Reshaping a minibinder against a fungal redoxin

The target is a redoxin domain-containing protein from the leotiomyceta fungi: MAEELGVGKSLVIGVPAAFSPGCSNSHIPGFMNHSRIKDAGNVFVVTVNDAFVTKAWAENLDPDGSSGFRFIGDPACTFTKALDLDFDGTAIFGNERSKRYALLVEDGKVKQAFVEPDNTGIDVSAAEKVLG

The starting design is a helical minibinder of 65 residues: DERMVEETLKQLNPDQQARFLRMVDRLEPAFAQLGRDHPGDPDVAEFSRIMFVAFVNTFLDKAQQ

A model of the two together, with the target as the first chain:
Amino acid sequence: MAEELGVGKSLVIGVPAAFSPGCSNSHIPGFMNHSRIKDAGNVFVVTVNDAFVTKAWAENLDPDGSSGFRFIGDPACTFTKALDLDFDGTAIFGNERSKRYALLVEDGKVKQAFVEPDNTGIDVSAAEKVLG
Amino acid sequence: DERMVEETLKQLNPDQQARFLRMVDRLEPAFAQLGRDHPGDPDVAEFSRIMFVAFVNTFLDKAQQ
């Protein structure tokens, strides 16, 4: 049941900014409320923010922790750059940021990647596109 | 980790080994930095392990094509 649906699976969601309206009001809630989210396995949310901002954002979105989503800050953008998923967010955010993306990880492999071509839009990486 | 790297290298020809080691050299510092950003955080440790395994196995699959 839950073991067979979620075993060996992870979903990695990258977002441009903690607390930004798209991330907080549309993108992440879309995944949290999706009927198939339990089929995604371990869910990680990555943002180019320090750990203090990231923790506050996680508590804002999921105050009782019931979603099981795990929020990871990448303040130096080092992880995001290593994946070539960074972009120059200076005009909007004042620094480099993560593109909006979703990675489906299954059987120890990246099976699919959904990366926003305009960096910040909510289209190909939206929960409905990633989870159906 | 180091055991997985060694086992992976045994499956690769020299050109593939060079490309694989360049990938590892890029990824390991990034995961180390995540660990420093989140000292003692088991979620970050698990995330790092999952992602490292995923990139190694994806590399192996492509190398076998």

The binder lays its second and third helices across a patch of target strands and helix. The middle is hydrophobic, formed by the target's Val12, Phe44, Val46, Ile72, Phe79 and Leu83, with Arg70, Asp74, Asp84 and Lys109 around the rim. All structures and binding changes here are computed predictions, not observations. Each candidate makes substitutions in the current lead, the best design so far, and is compared with it.

The first candidate changes alanine 30 to threonine and aspartate 43 to glutamate. Ala30 rests on the target's Thr78, and Asp43 forms a salt bridge with its Arg70. Once both are introduced, the binder is predicted to bind more weakly, so the starting design stays. Glu43 keeps the bridge and Thr30 also reaches Phe79, but the binder's Gln33 and Leu34 lose contacts. A branched threonine may sit awkwardly in this helix, though either substitution could be responsible.

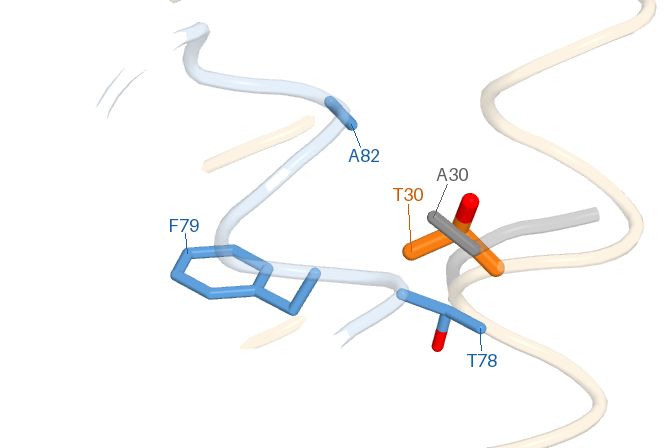
Alanine 30 to threonine near the target's Thr78, Phe79 and Ala82, with the old side chain gray, the new one orange and target residues blue. The close-ups each come from a single predicted structure, whose polar contacts are dashed; the text follows the consensus of the predictions, so the two can differ.

Next come phenylalanine 31 to tryptophan and threonine 58 to tyrosine. Phe31 touches the target's Phe79, while Thr58 hydrogen-bonds to the backbone of its Val110. This candidate is a far weaker predicted hit and is dropped. Trp31 still meets Phe79, but the binder's Leu34 no longer does, and Tyr58 finds no steady partner. Crowding and the missing hydrogen bond are both plausible costs.

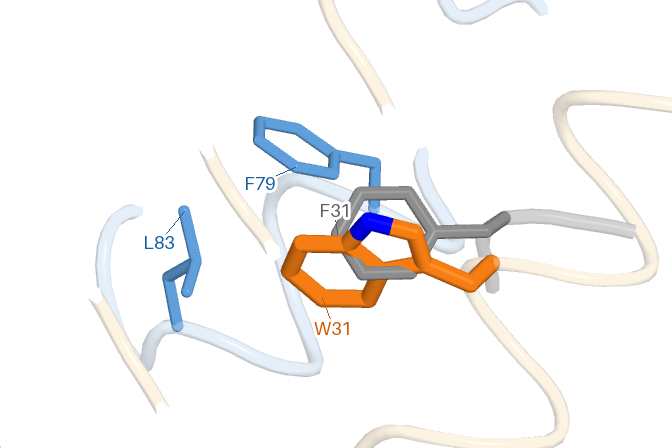
Phenylalanine 31 to tryptophan beside the target's Phe79 and Leu83.

Another candidate takes glutamate 2 to arginine and phenylalanine 55 to leucine. Glu2 has no steady target contact, and Phe55 lies against the target's Leu83. If these were made, the model suggests, binding would improve, and this becomes the current lead. Arg2 stays clear of the target and Leu55 keeps the Leu83 contact. The binder's Met51 now reaches Phe79, and its Arg26 bonds to the target's Asp84 and Lys81 backbone. A smaller side chain may let the helices settle, although Arg2 could contribute indirectly.

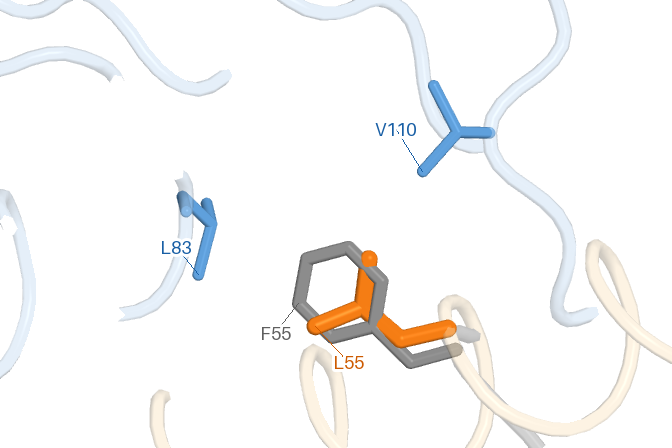
Phenylalanine 55 to leucine beside the target's Leu83 and Val110.

Aspartate 43 to leucine is then paired with alanine 54 to leucine. Asp43 bridges to the target's Arg70, and Ala54 touches its Lys109. This binder should, by prediction, bind about as avidly as the current lead, which is retained. The pose shifts: Leu54 adds the target's Val105, Leu43 leans on Arg70, and the binder's Asp41 takes up the salt bridge, while its Arg26 loses its contacts. Gains and losses may simply cancel.

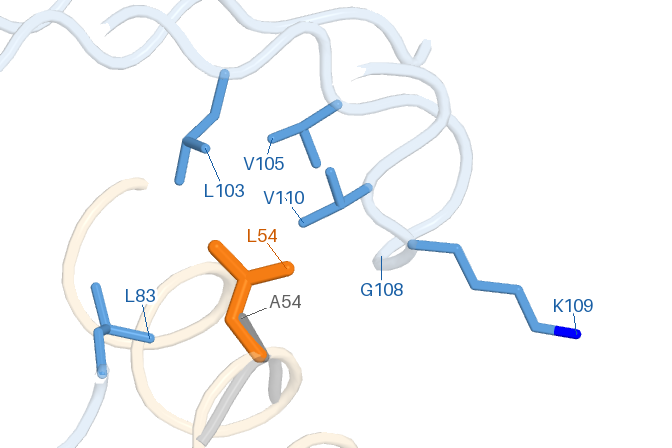
Alanine 54 to leucine near the target's Leu103, Val105 and Lys109, with the old binder laid onto the new pose.

Histidine 38 to glutamine comes alone, in the loop between the contacting helices. His38 touches the target's Ala51 and Gly73 and hydrogen-bonds to the Gly73 backbone. Predicted binding is stronger than that of the current lead, so Gln38 is carried forward. Its contacts are the same and do not explain the gain. Perhaps a flexible amide makes that hydrogen bond more comfortably than a ring.

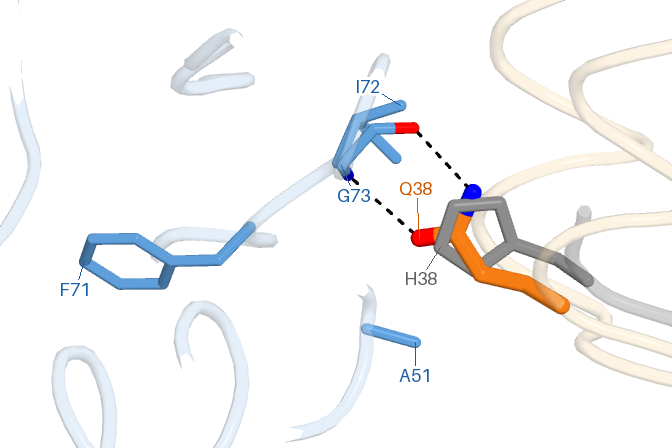
Histidine 38 to glutamine beside the target's Ala51, Ile72 and Gly73.

Leucine 55 to lysine arrives with threonine 58 to valine. Leu55 sits on the target's Leu83, and Thr58 bonds to its Val110 backbone. With these in place, the binder becomes far weaker in the model, and the lead is unchanged. No reliable pose emerges, so only chemistry can suggest why: lysine brings a charge to a hydrophobic contact, and valine lacks threonine's hydroxyl.

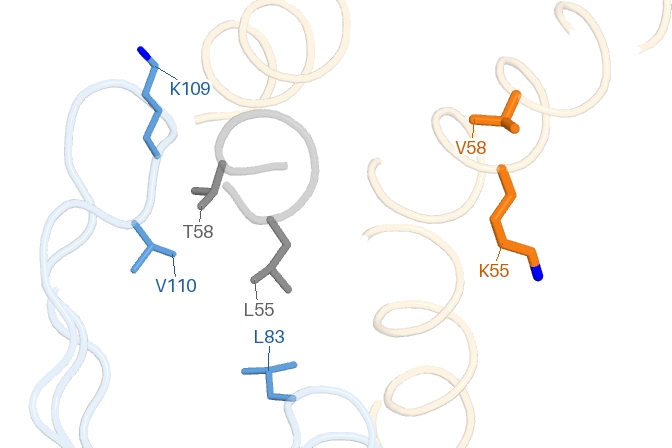
Leucine 55 to lysine and threonine 58 to valine near the target's Leu83, Lys109 and Val110, with the variant laid onto the earlier design's pose.

The next pair is glutamine 33 to leucine and methionine 51 to alanine. Gln33 only grazes the target's Ala76 and Thr78, whereas Met51 rests against its Phe79. The result is a much weaker computed hit, and it is set aside. Leu33 remains peripheral, and Ala51 of the binder still touches Phe79. Shortening methionine may leave hydrophobic space unfilled, though that substitution is not tested alone.

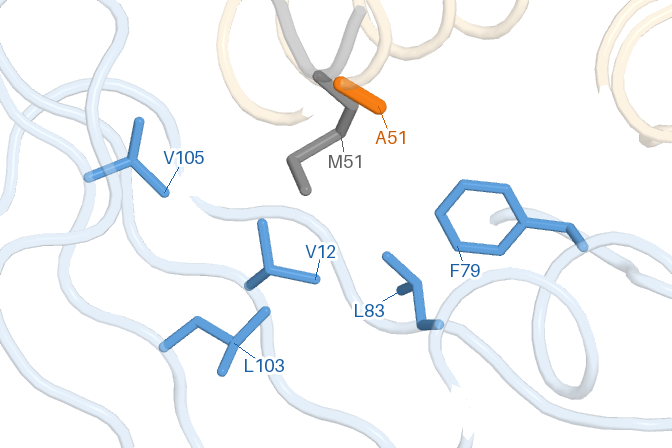
Methionine 51 to alanine among the target's Val12, Phe79, Leu83 and Leu103.

Aspartate 43 to asparagine accompanies phenylalanine 47 to valine. Asp43 pairs with the target's Arg70, and Phe47 nestles among its Val12, Phe44, Val46, Ile72 and Phe79. Making both is expected to compromise binding badly, so neither is kept. Asn43 touches Arg70 and Ile72 without a salt bridge, and Val47 falls short of Val46. An underfilled pocket is a likely cost, though the two effects cannot be separated.

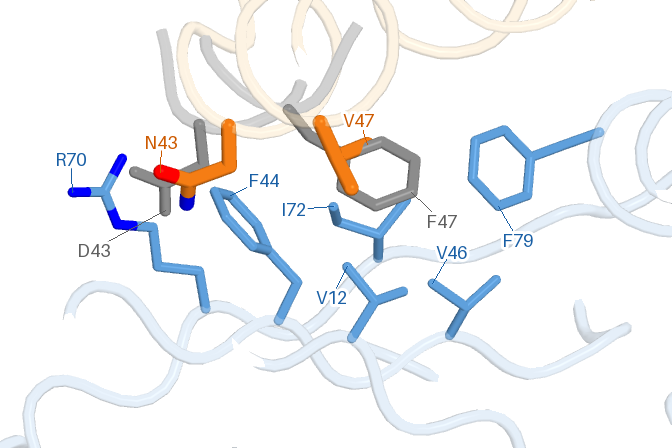
Phenylalanine 47 to valine and aspartate 43 to asparagine near the target's Phe44, Val46, Arg70 and Ile72.

Now aspartate 1 to serine joins aspartate 43 to alanine. Asp1 makes no lasting target contact, and Asp43 still bridges to the target's Arg70. This binder is predicted to bind more avidly and becomes the current lead. Ser1 remains free of the target, while Ala43 touches Arg70 without the bridge. That bridge seems dispensable, perhaps because the binder's Glu46 also pairs with Arg70. Alanine favors helices too, but Ser1 may share the credit.

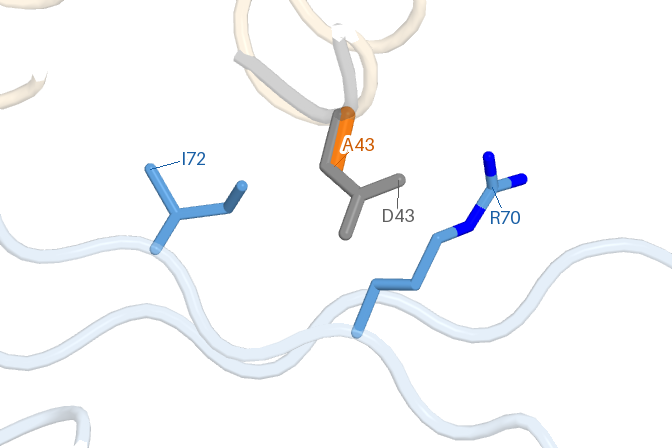
Aspartate 43 to alanine beside the target's Arg70 and Ile72.

Phenylalanine 47 to tyrosine is combined with isoleucine 50 to threonine. Phe47 fills the hydrophobic pocket, and Ile50 covers the target's Phe44. This variant's modelled binding is far weaker than that of the current lead, which stands. Tyr47 loses the target's Val12, and Thr50 leaves Phe44, merely brushing Ser10 and Val105. Both bring hydroxyls to a greasy surface that probably offers little in exchange for their lost water.

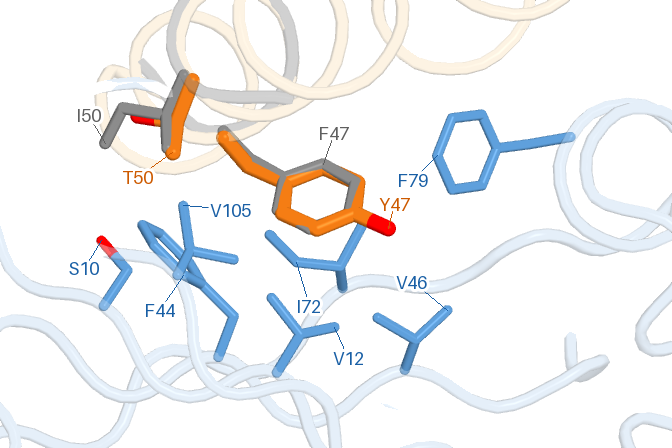
Phenylalanine 47 to tyrosine and isoleucine 50 to threonine near the target's Val12, Phe44, Val46 and Phe79.

Aspartate 37 to glutamate is tried by itself. Asp37 rests on the target's Pro75. Once glutamate is introduced, predicted binding weakens, and Asp37 stays. Glu37 keeps the Pro75 contact but brings its charge close to the target's Asp74, so repulsion is the likely reason.

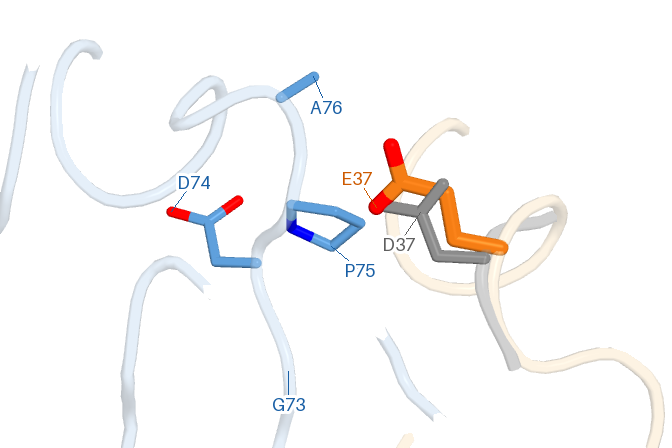
Aspartate 37 to glutamate beside the target's Asp74 and Pro75.

Aspartate 37 to asparagine follows, together with methionine 51 to glutamate. The old residues touch the target's Pro75 and Phe79, respectively. This is a far weaker predicted hit and goes no further. Asn37 holds on to Pro75, but Glu51 abandons Phe79 and only skims the target's Gly108 and Lys109. As with alanine, the loss of a long hydrophobic side chain at 51 is a reasonable suspect, though Asn37 is not cleared.

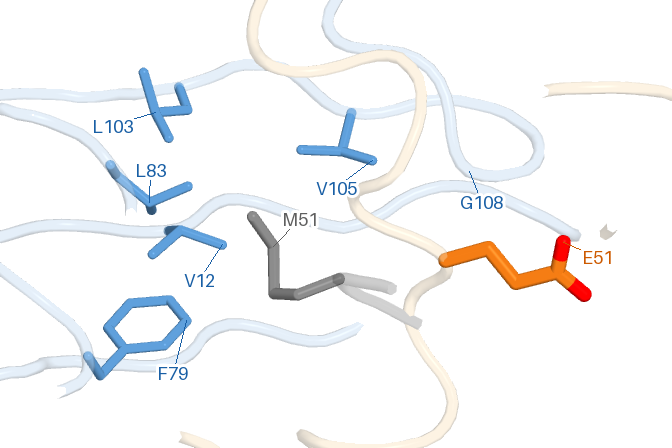
Methionine 51 to glutamate among the target's Phe79, Leu83, Val105 and Gly108.

Alanine 30 to phenylalanine comes with glutamate 46 to aspartate. Ala30 sits against the target's Thr78 and Phe79, and Glu46 bridges to its Arg70. If both were made, computed binding would suffer greatly, so the lead holds. Phe30 adds a contact with the target's Asp74, while the shorter Asp46 has no steady partner. The ring may be too bulky, and losing the remaining bridge to Arg70 may also hurt.

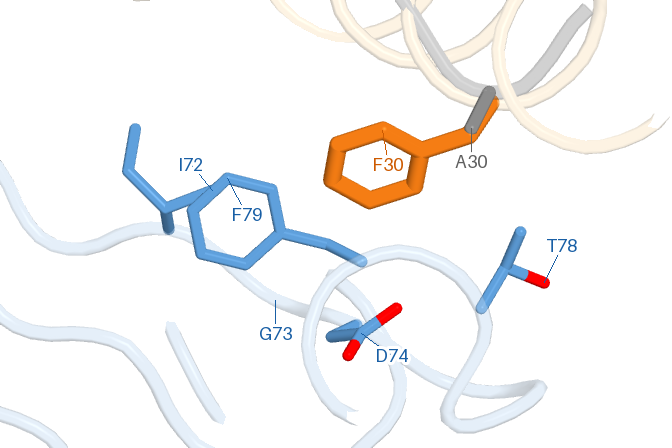
Alanine 30 to phenylalanine near the target's Asp74, Thr78 and Phe79, with the old binder laid onto the new pose.

Arginine 26 to lysine is a single substitution. Arg26 touches the target's Ala82, bridges to Asp84 and hydrogen-bonds to the Lys81 backbone. The binder is expected to bind about as avidly as the current lead, which keeps its arginine. Lys26 makes only glancing contact with Ala82 and Asp84. These rim bonds apparently add little, perhaps because water competes for them.

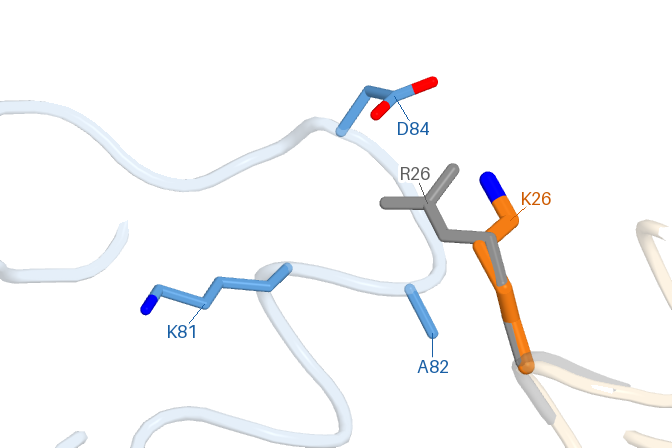
Arginine 26 to lysine beside the target's Lys81, Ala82 and Asp84.

Glutamine 38 to tryptophan is paired with phenylalanine 47 to isoleucine. Gln38 bonds to the target's Gly73 backbone, and Phe47 occupies the pocket. Predicted binding for this variant is far weaker, and it is discarded. Trp38 lies on the target's Ala51 and Gly73 without the hydrogen bond, and Ile47, like valine, misses Val46. Either loss could matter.

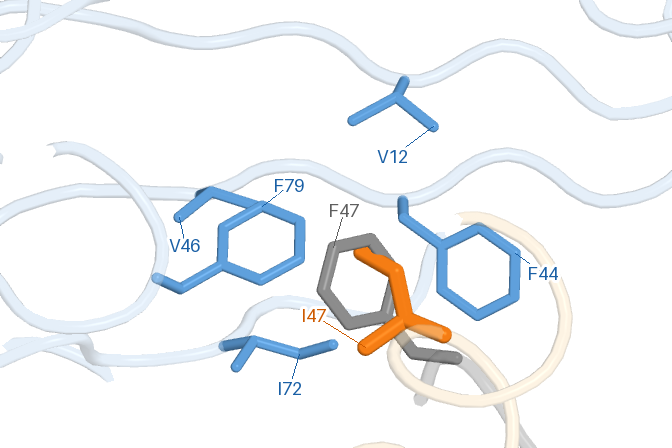
Phenylalanine 47 to isoleucine among the target's Val12, Phe44, Val46, Ile72 and Phe79.

Phenylalanine 47 to tryptophan alters only the residue lodged among the target's Val12, Phe44, Val46, Ile72 and Phe79. With it, the binder becomes much weaker in the model, and Phe47 stays. Trp47 touches the same residues, so the contacts alone do not explain the drop. The larger ring probably fits poorly, consistent with a pocket that suits phenylalanine better than smaller, larger or more polar replacements.

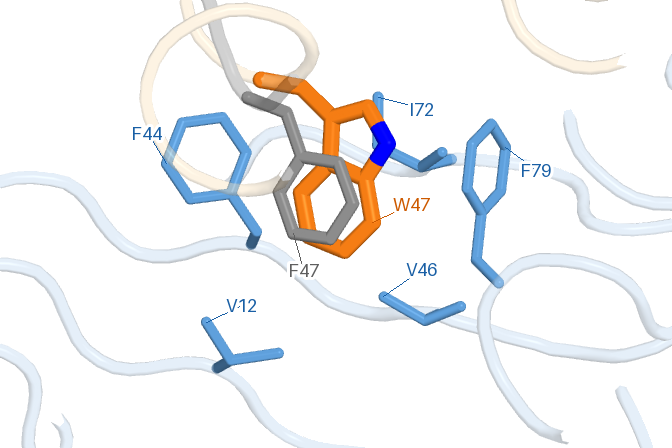
Phenylalanine 47 to tryptophan among the target's Val12, Phe44, Val46, Ile72 and Phe79.

The best design overall carries aspartate 1 to serine, glutamate 2 to arginine, histidine 38 to glutamine, aspartate 43 to alanine and phenylalanine 55 to leucine. It is predicted to bind far better than the start, with a confidently modelled interface.

Its sequence is: SRRMVEETLKQLNPDQQARFLRMVDRLEPAFAQLGRDQPGDPAVAEFSRIMFVALVNTFLDKAQQ

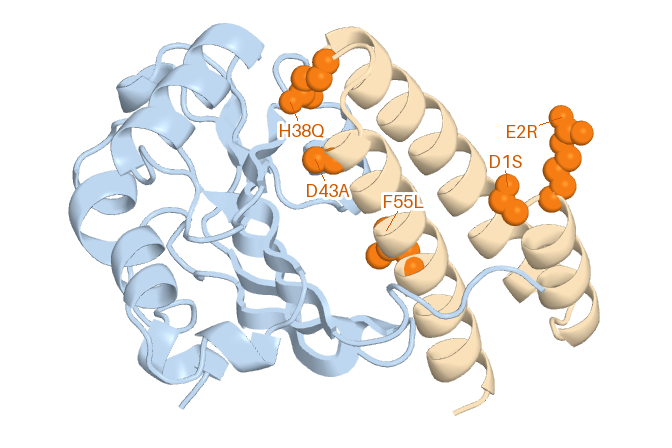
The whole final complex, with the target pale blue, the binder pale orange and side chains that differ from the start as orange spheres.

Against this target, the predictions favor a closely fitted hydrophobic center. Binder position 47 wants phenylalanine, supported by Ile50 on the target's Phe44, Phe31 and Met51 on its Phe79, and Leu55 on its Leu83. Around that center they favor glutamine at 38 and threonine at 58 for hydrogen bonds to the target's backbone, glutamate at 46 to reach Arg70, and small alanines at 30 and 43. Position 26 accepts arginine or lysine. The evidence is most direct at 26, 37, 38 and 47, where substitutions were made alone.

The predictions argue against resizing the ring at 47, adding bulk at 30 or 31, putting charges or hydroxyls on the hydrophobic patch, and extending an acid from position 37 toward the target's Asp74.